# Fitting a minibinder to a Pseudomonas helix-turn-helix protein

The binder covers a mostly helical surface of a helix-turn-helix protein from Pseudomonas, where hydrophobic and small polar side chains lie among positively charged arginines and lysines.

Target sequence: MNDAQRQEREIKRQKAIRAENAPLNSITARTVAKSTQRLILAKRITLEEASLQIGIDRSILDDLFEKNRLSAPSLNKIKAWASGRPFKAL

Starting minibinder, 88 residues: MSEEIRELVAAGRMHARWAKLYEKAVKENPDVADEVFEDELADLDENFDELKEEIEKEGGVPDADAALAVFRIARRTIERILERVRRQ

Modelled complex:
Amino acid sequence: MNDAQRQEREIKRQKAIRAENAPLNSITARTVAKSTQRLILAKRITLEEASLQIGIDRSILDDLFEKNRLSAPSLNKIKAWASGRPFKAL
Amino acid sequence: MSEEIRELVAAGRMHARWAKLYEKAVKENPDVADEVFEDELADLDENFDELKEEIEKEGGVPDADAALAVFRIARRTIERILERVRRQ
Repeated sequence: MNDAQRQEREIKRQKAIRAENAPLNSITARTVAKSTQRLILAKRITLEEASLQIGIDRSILDDLFEKNRLSAPSLNKIKAWASGRPFKAL
Repeated sequence: MSEEIRELVAAGRMHARWAKLYEKAVKENPDVADEVFEDELADLDENFDELKEEIEKEGGVPDADAALAVFRIARRTIERILERVRRQ
């Protein structure tokens, strides 16, 4: 593999990382925000407990609820938690 | 089909999936059942209205009936879950 091929692979890798971390569209984000809030309410846990169970920083939940902003990796963690696979050790 | 319509259909499917997840948690905390499911239905209805508007703006689309059916099925699913939780 020559230098040009190596550089192109790195550019594609960085582009994929940025695309993966891009915010979700507003329709998806607002729907997930509301649904996540409802599940937290139904579980009767605090936002801090929820962030620990999901395995994301509390600020990510704050951005979701206040700004309807979420990345796909964080969504995947929320979906796993909602399906009954929490990280919680409490 | 526009990006907006595609995302609204995805949201309709999410409503049904999330309602099934709420059922488990709500059975342990039934006093919040009405709030949880009625709020979900209200959000579903808002997204459903938005889907109808987007389809009309595009002059109809070939898959309009299927897209609308996603929401009608999701609504019925959520109503059945809520009825089940209220009987418990």

All structures here are generated by a model, and every effect on binding is predicted from them rather than measured. Each round modifies the current lead, which at first is the starting design.

## Round 1: Y22S/E40L

Is Y22S/E40L likely to strengthen binding?

Result: No, it probably weakens it. On binder helix 1, Tyr22 hydrogen-bonds to target Ser35 and rests against Arg38 and Leu39, whereas serine only grazes Leu39. On helix 2, Leu40 still touches target Arg38 but cannot form Glu40's salt bridge. Either loss could be responsible.

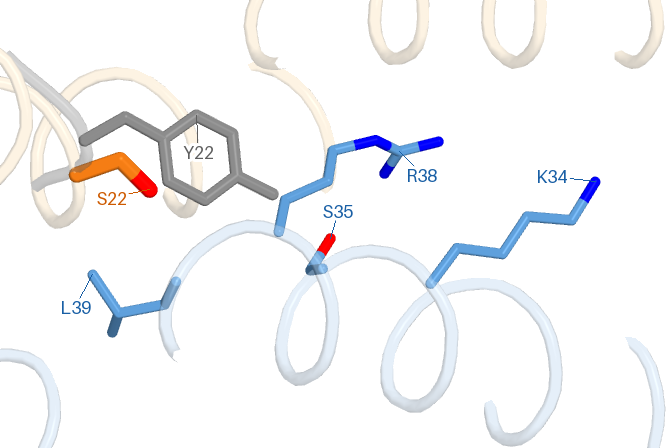
Y22S, with the old side chain gray, the new one orange, and target Lys34, Ser35, Arg38 and Leu39 blue. Here and below, any dashes link polar atoms that lie close in one sampled model; the discussion ignores those that don't recur across predictions.

## Round 2: K24R

Can the K24R variant out-bind the current lead in the model?

Result: No, it ties. Lys24, on binder helix 1, has no lasting contact with the target. Arginine reaches the backbone of target Ser83, but this hydrogen bond may gain little over bonding to water. Lysine stays.

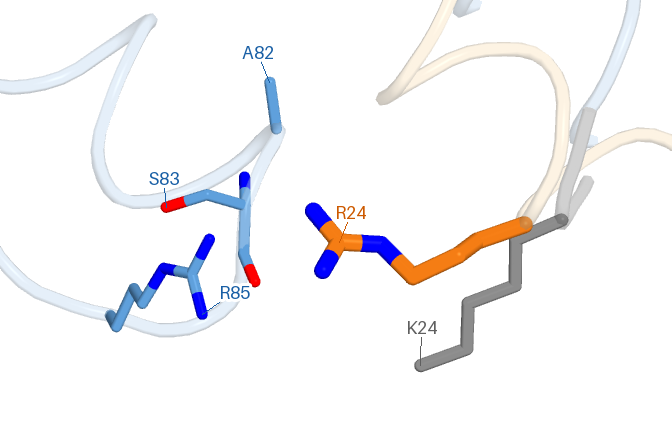
K24R beside target Ala82, Ser83 and Arg85.

## Round 3: A25L

Is A25L predicted to be favourable or unfavourable for binding?

Result: Unfavourable. Ala25, on binder helix 1, sits against target Ala42, and leucine also reaches Leu39 and Lys43. However, binder Met14 loses target Thr31, and binder Tyr22 loses part of its contact with target Ser35. The extra bulk may nudge the helix out of place.

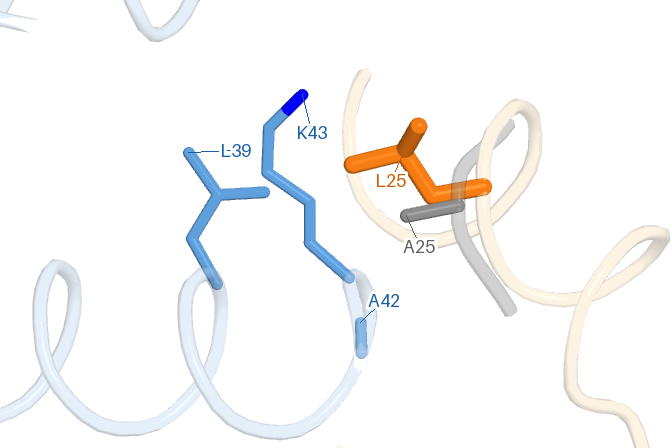
A25L with target Leu39, Ala42 and Lys43.

## Round 4: D39Y

True or false: D39Y is expected to weaken binding to the target.

Result: True, predicted binding becomes weaker. At this position on binder helix 2, both residues touch target Arg38 and hydrogen-bond to it through their backbone, so the contacts offer no explanation. Removing a negative charge near the arginine is one possible cost.

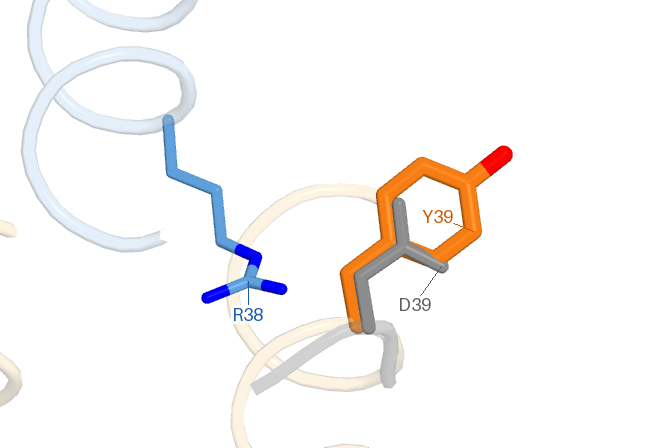
D39Y next to target Arg38.

## Round 5: A25E/E40Y

With A25E/E40Y, is predicted binding increased, decreased or unchanged?

Result: Greatly decreased. Binder Glu25 gains a salt bridge to target Lys43, while binder Tyr40 lies against target Arg38 without the former salt bridge. Binder Val32 also loses target Leu41. Crowding at position 25 would fit round 3, but the two substitutions cannot be separated.

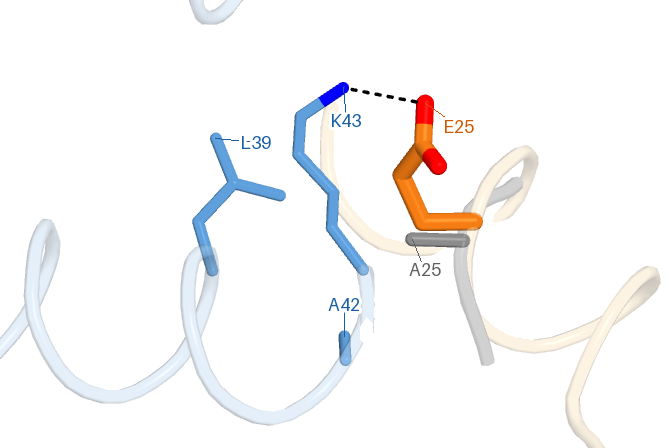
A25E with target Leu39, Ala42 and Lys43.

## Round 6: D31N/E35D

Is D31N/E35D likely to strengthen binding?

Result: No, it probably weakens it severely. On binder helix 2, neutral Asn31 loses the salt bridge to target Arg44, and the shorter Asp35 no longer reaches target Leu41. The binder shifts, bringing its Arg17 near the like-charged target Lys79. Together, the lost contacts may have helped hold it in position.

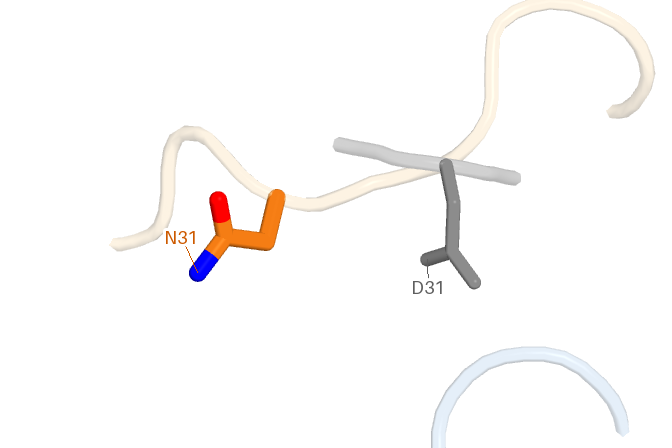
D31N, with the old binder laid onto the new pose and no target residue close enough to draw.

## Round 7: E35Q/E40R

Can the E35Q/E40R variant be expected to out-bind the current lead?

Result: No, it falls far short. In the lead, binder Glu35 touches target Leu41 and binder Glu40 pairs with target Arg38. The variant cannot be placed reliably, so its contacts are unknown, though repulsion between the new arginine and target Arg38 is plausible.

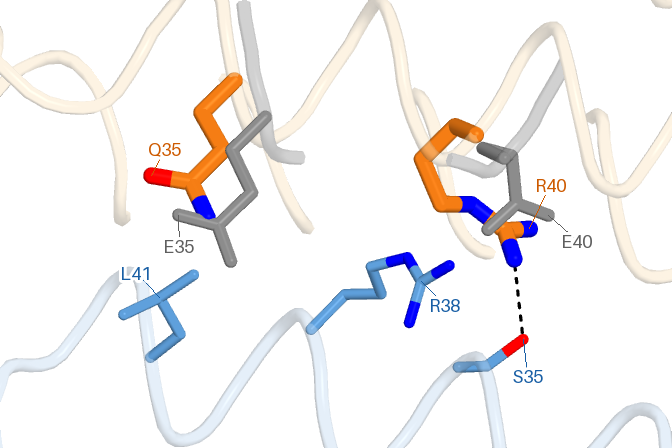
E35Q/E40R with target Ser35, Arg38 and Leu41.

## Round 8: E35Q

Is E35Q alone predicted to be favourable or unfavourable for binding?

Result: Favourable. Binder Gln35 lies against target Leu41 just as glutamate does, so the contacts do not reveal why. A neutral amide may be easier to accommodate beside leucine than a charge. This also points to E40R as the liability in round 7. E35Q is carried forward.

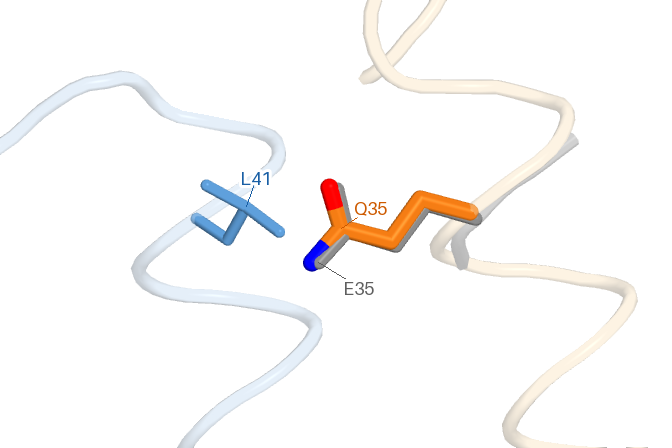
E35Q beside target Leu41.

## Round 9: E7L

True or false: E7L makes the design a weaker binder in the model.

Result: False; predicted binding barely shifts. On binder helix 1, leucine keeps Glu7's contacts with target Asn25 and Ile27 but drops the hydrogen bond to Thr28. Hydrophobic contact may offset that loss. Glutamate stays.

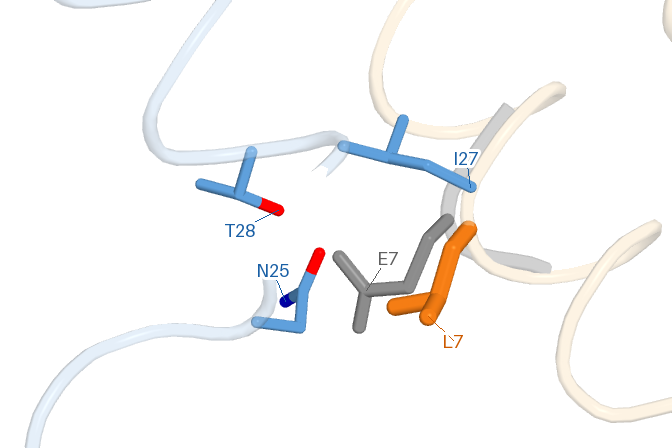
E7L with target Asn25, Ile27 and Thr28.

## Round 10: M14I

Does M14I leave computed binding increased, decreased or unchanged?

Result: Decreased. Met14, on binder helix 1, fits against target Thr28, Thr31 and Val32. With isoleucine, the binder docks differently and this residue meets target Leu41 instead. A stiffer, branched side chain may suit the original patch less well than flexible methionine.

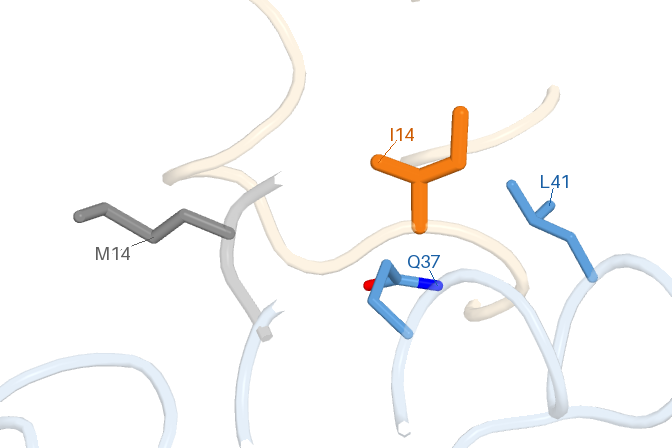
M14I near target Gln37 and Leu41, with the old binder laid onto the new pose.

## Round 11: A25N/D31R

Is A25N/D31R likely to strengthen binding?

Result: No, it probably weakens it greatly. Binder Asn25 adds a hydrogen bond to target Lys43, but binder Arg31 puts a positive charge beside target Arg44, where aspartate forms a salt bridge. Asn29, in the binder's loop, also loses its hydrogen bond to the backbone of target Ala42. Repulsion and crowding may both contribute.

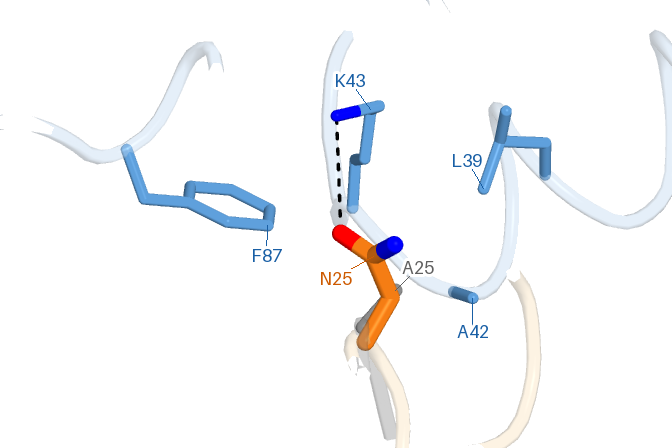
A25N with target Leu39, Ala42, Lys43 and Phe87.

## Round 12: L8F/L21E

Can the L8F/L21E variant out-bind the current lead in the model?

Result: Yes, it can. On binder helix 1, Phe8 keeps leucine's contact with target Ile27, while Glu21 extends beyond target Ala82 to Leu39 and Ser83. A broader hydrophobic ring could help, as could an acid near this positively charged surface, but neither is tested alone. Both are carried forward.

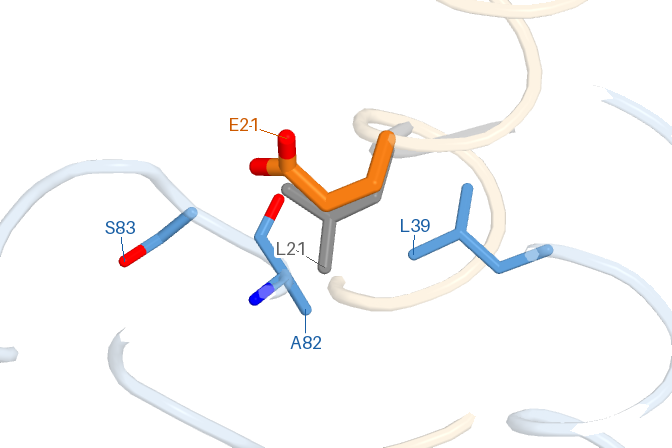
L21E with target Leu39, Ala82 and Ser83.

## Round 13: Y22K

Is Y22K expected to be favourable or unfavourable for binding?

Result: Strongly unfavourable. Binder Lys22 still touches target Ser35, Arg38 and Leu39, but loses tyrosine's hydrogen bond to the Ser35 backbone. Binder Trp18 also parts from target Leu39. Lysine probably fills this space less well than a ring, and it brings positive charge toward target Arg38.

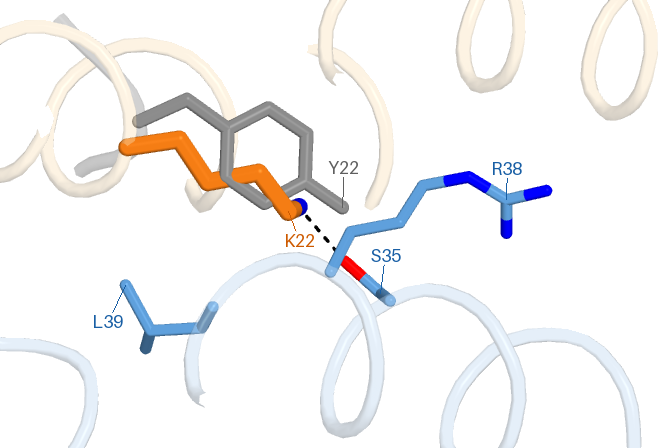
Y22K with target Ser35, Arg38 and Leu39.

## Round 14: V26A/E28M

True or false: V26A/E28M is predicted to weaken binding.

Result: True, and by a wide margin. Near the end of binder helix 1, Val26 only brushes target Ala42, as Glu28 does target Arg44. Neither replacement keeps a consistent contact. Such small changes do not explain so large a drop.

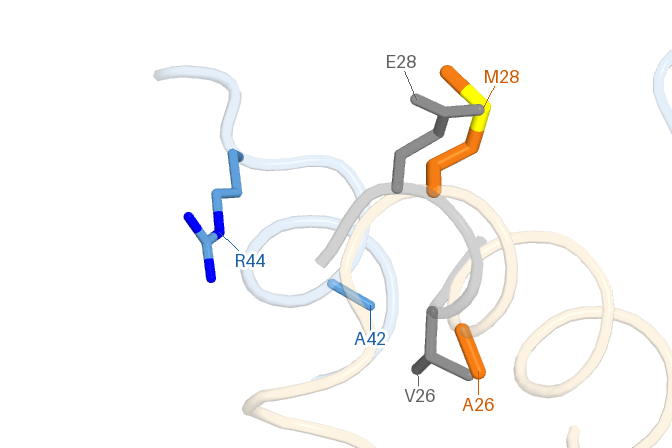
V26A/E28M near target Ala42 and Arg44.

## Round 15: E40N/E46N

With E40N/E46N, is modelled binding increased, decreased or unchanged?

Result: Increased. Binder Glu40 hydrogen-bonds to target Ser35 and forms a salt bridge with Arg38; asparagine instead rests against that arginine and hydrogen-bonds to it. Further along binder helix 2, Asn46 grazes target Arg30, where glutamate has no stable contact. Binder Asp31 also regains its salt bridge with target Arg44. Neither substitution can take sole credit, but a charge at position 40 appears dispensable. Both are carried forward.

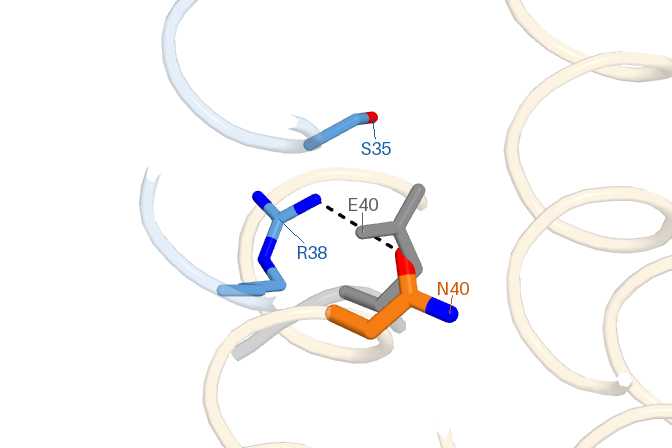
E40N with target Ser35 and Arg38.

## Round 16: E7H

Is E7H likely to strengthen binding?

Result: No, it is probably neutral. Binder His7 keeps the contacts with target Asn25 and Ile27, and hydrogen-bonds to Asn25 in place of Thr28. As in round 9, this position seems tolerant. The lead is unchanged.

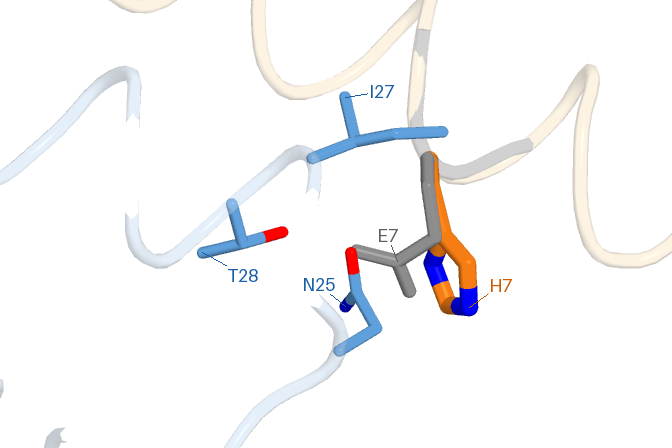
E7H with target Asn25, Ile27 and Thr28.

## Round 17: V36A

Can the V36A variant be expected to out-bind the current lead?

Result: No, it falls far short. Val36, on binder helix 2, nestles against target Leu41 and Ala42. Alanine loses both and only skims target Arg38, probably leaving the hydrophobic patch poorly covered. Valine stays.

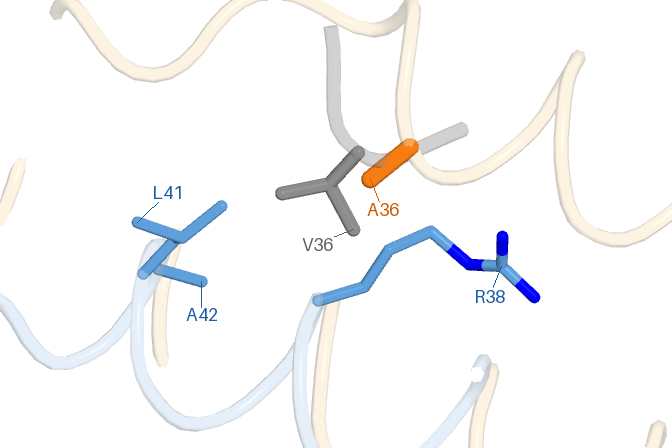
V36A with target Arg38, Leu41 and Ala42.

## The final design

The best design comes from round 15 and carries L8F/L21E/E35Q/E40N/E46N. It is predicted to bind far better than the start, with a confidently modelled interface.

Final sequence: MSEEIREFVAAGRMHARWAKEYEKAVKENPDVADQVFEDNLADLDNNFDELKEEIEKEGGVPDADAALAVFRIARRTIERILERVRRQ

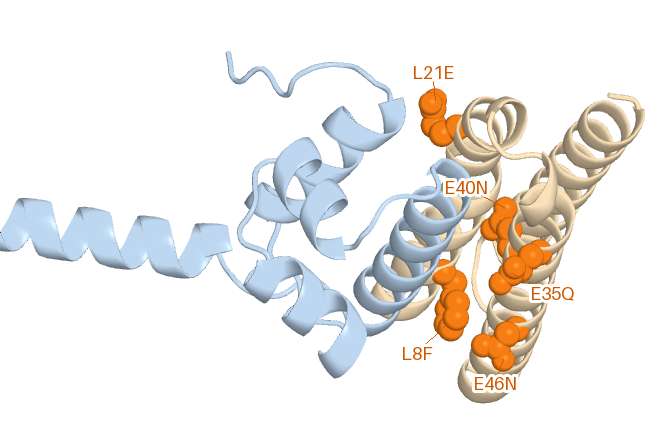
The final complex, with the target pale blue, the binder pale orange, and side chains that differ from the start as orange spheres.

## What this target wants from a binder

The predictions favour a closely fitted, largely hydrophobic centre. Binder Met14 covers target Thr31 and Val32, binder Tyr22 combines ring packing with hydrogen bonds to target Ser35 and Arg38, and binder Val36 covers target Leu41 and Ala42. Binder Trp18 also makes broad contact, though it is never varied. Nearby on the binder, small Ala25 and neutral Gln35 are preferred.

Around that centre, the models favour acidic or neutral polar partners for the target's arginines: binder Asp31 for Arg44, binder Asp39, Asn40 and Asp43 for Arg38, and binder Asn47 and Glu50 for Arg30. Binder positions 43, 47 and 50 are untested, and L8F/L21E and E40N/E46N are supported only as pairs. Positions 7 and 24 tolerate the substitutions tried.

On the binder, the predictions argue against enlarging Ala25, shrinking Val36, placing isoleucine at 14 or tyrosine at 39, and making V26A/E28M. They also disfavour positive charge at 22, 40 and probably 31, each of which faces a target arginine.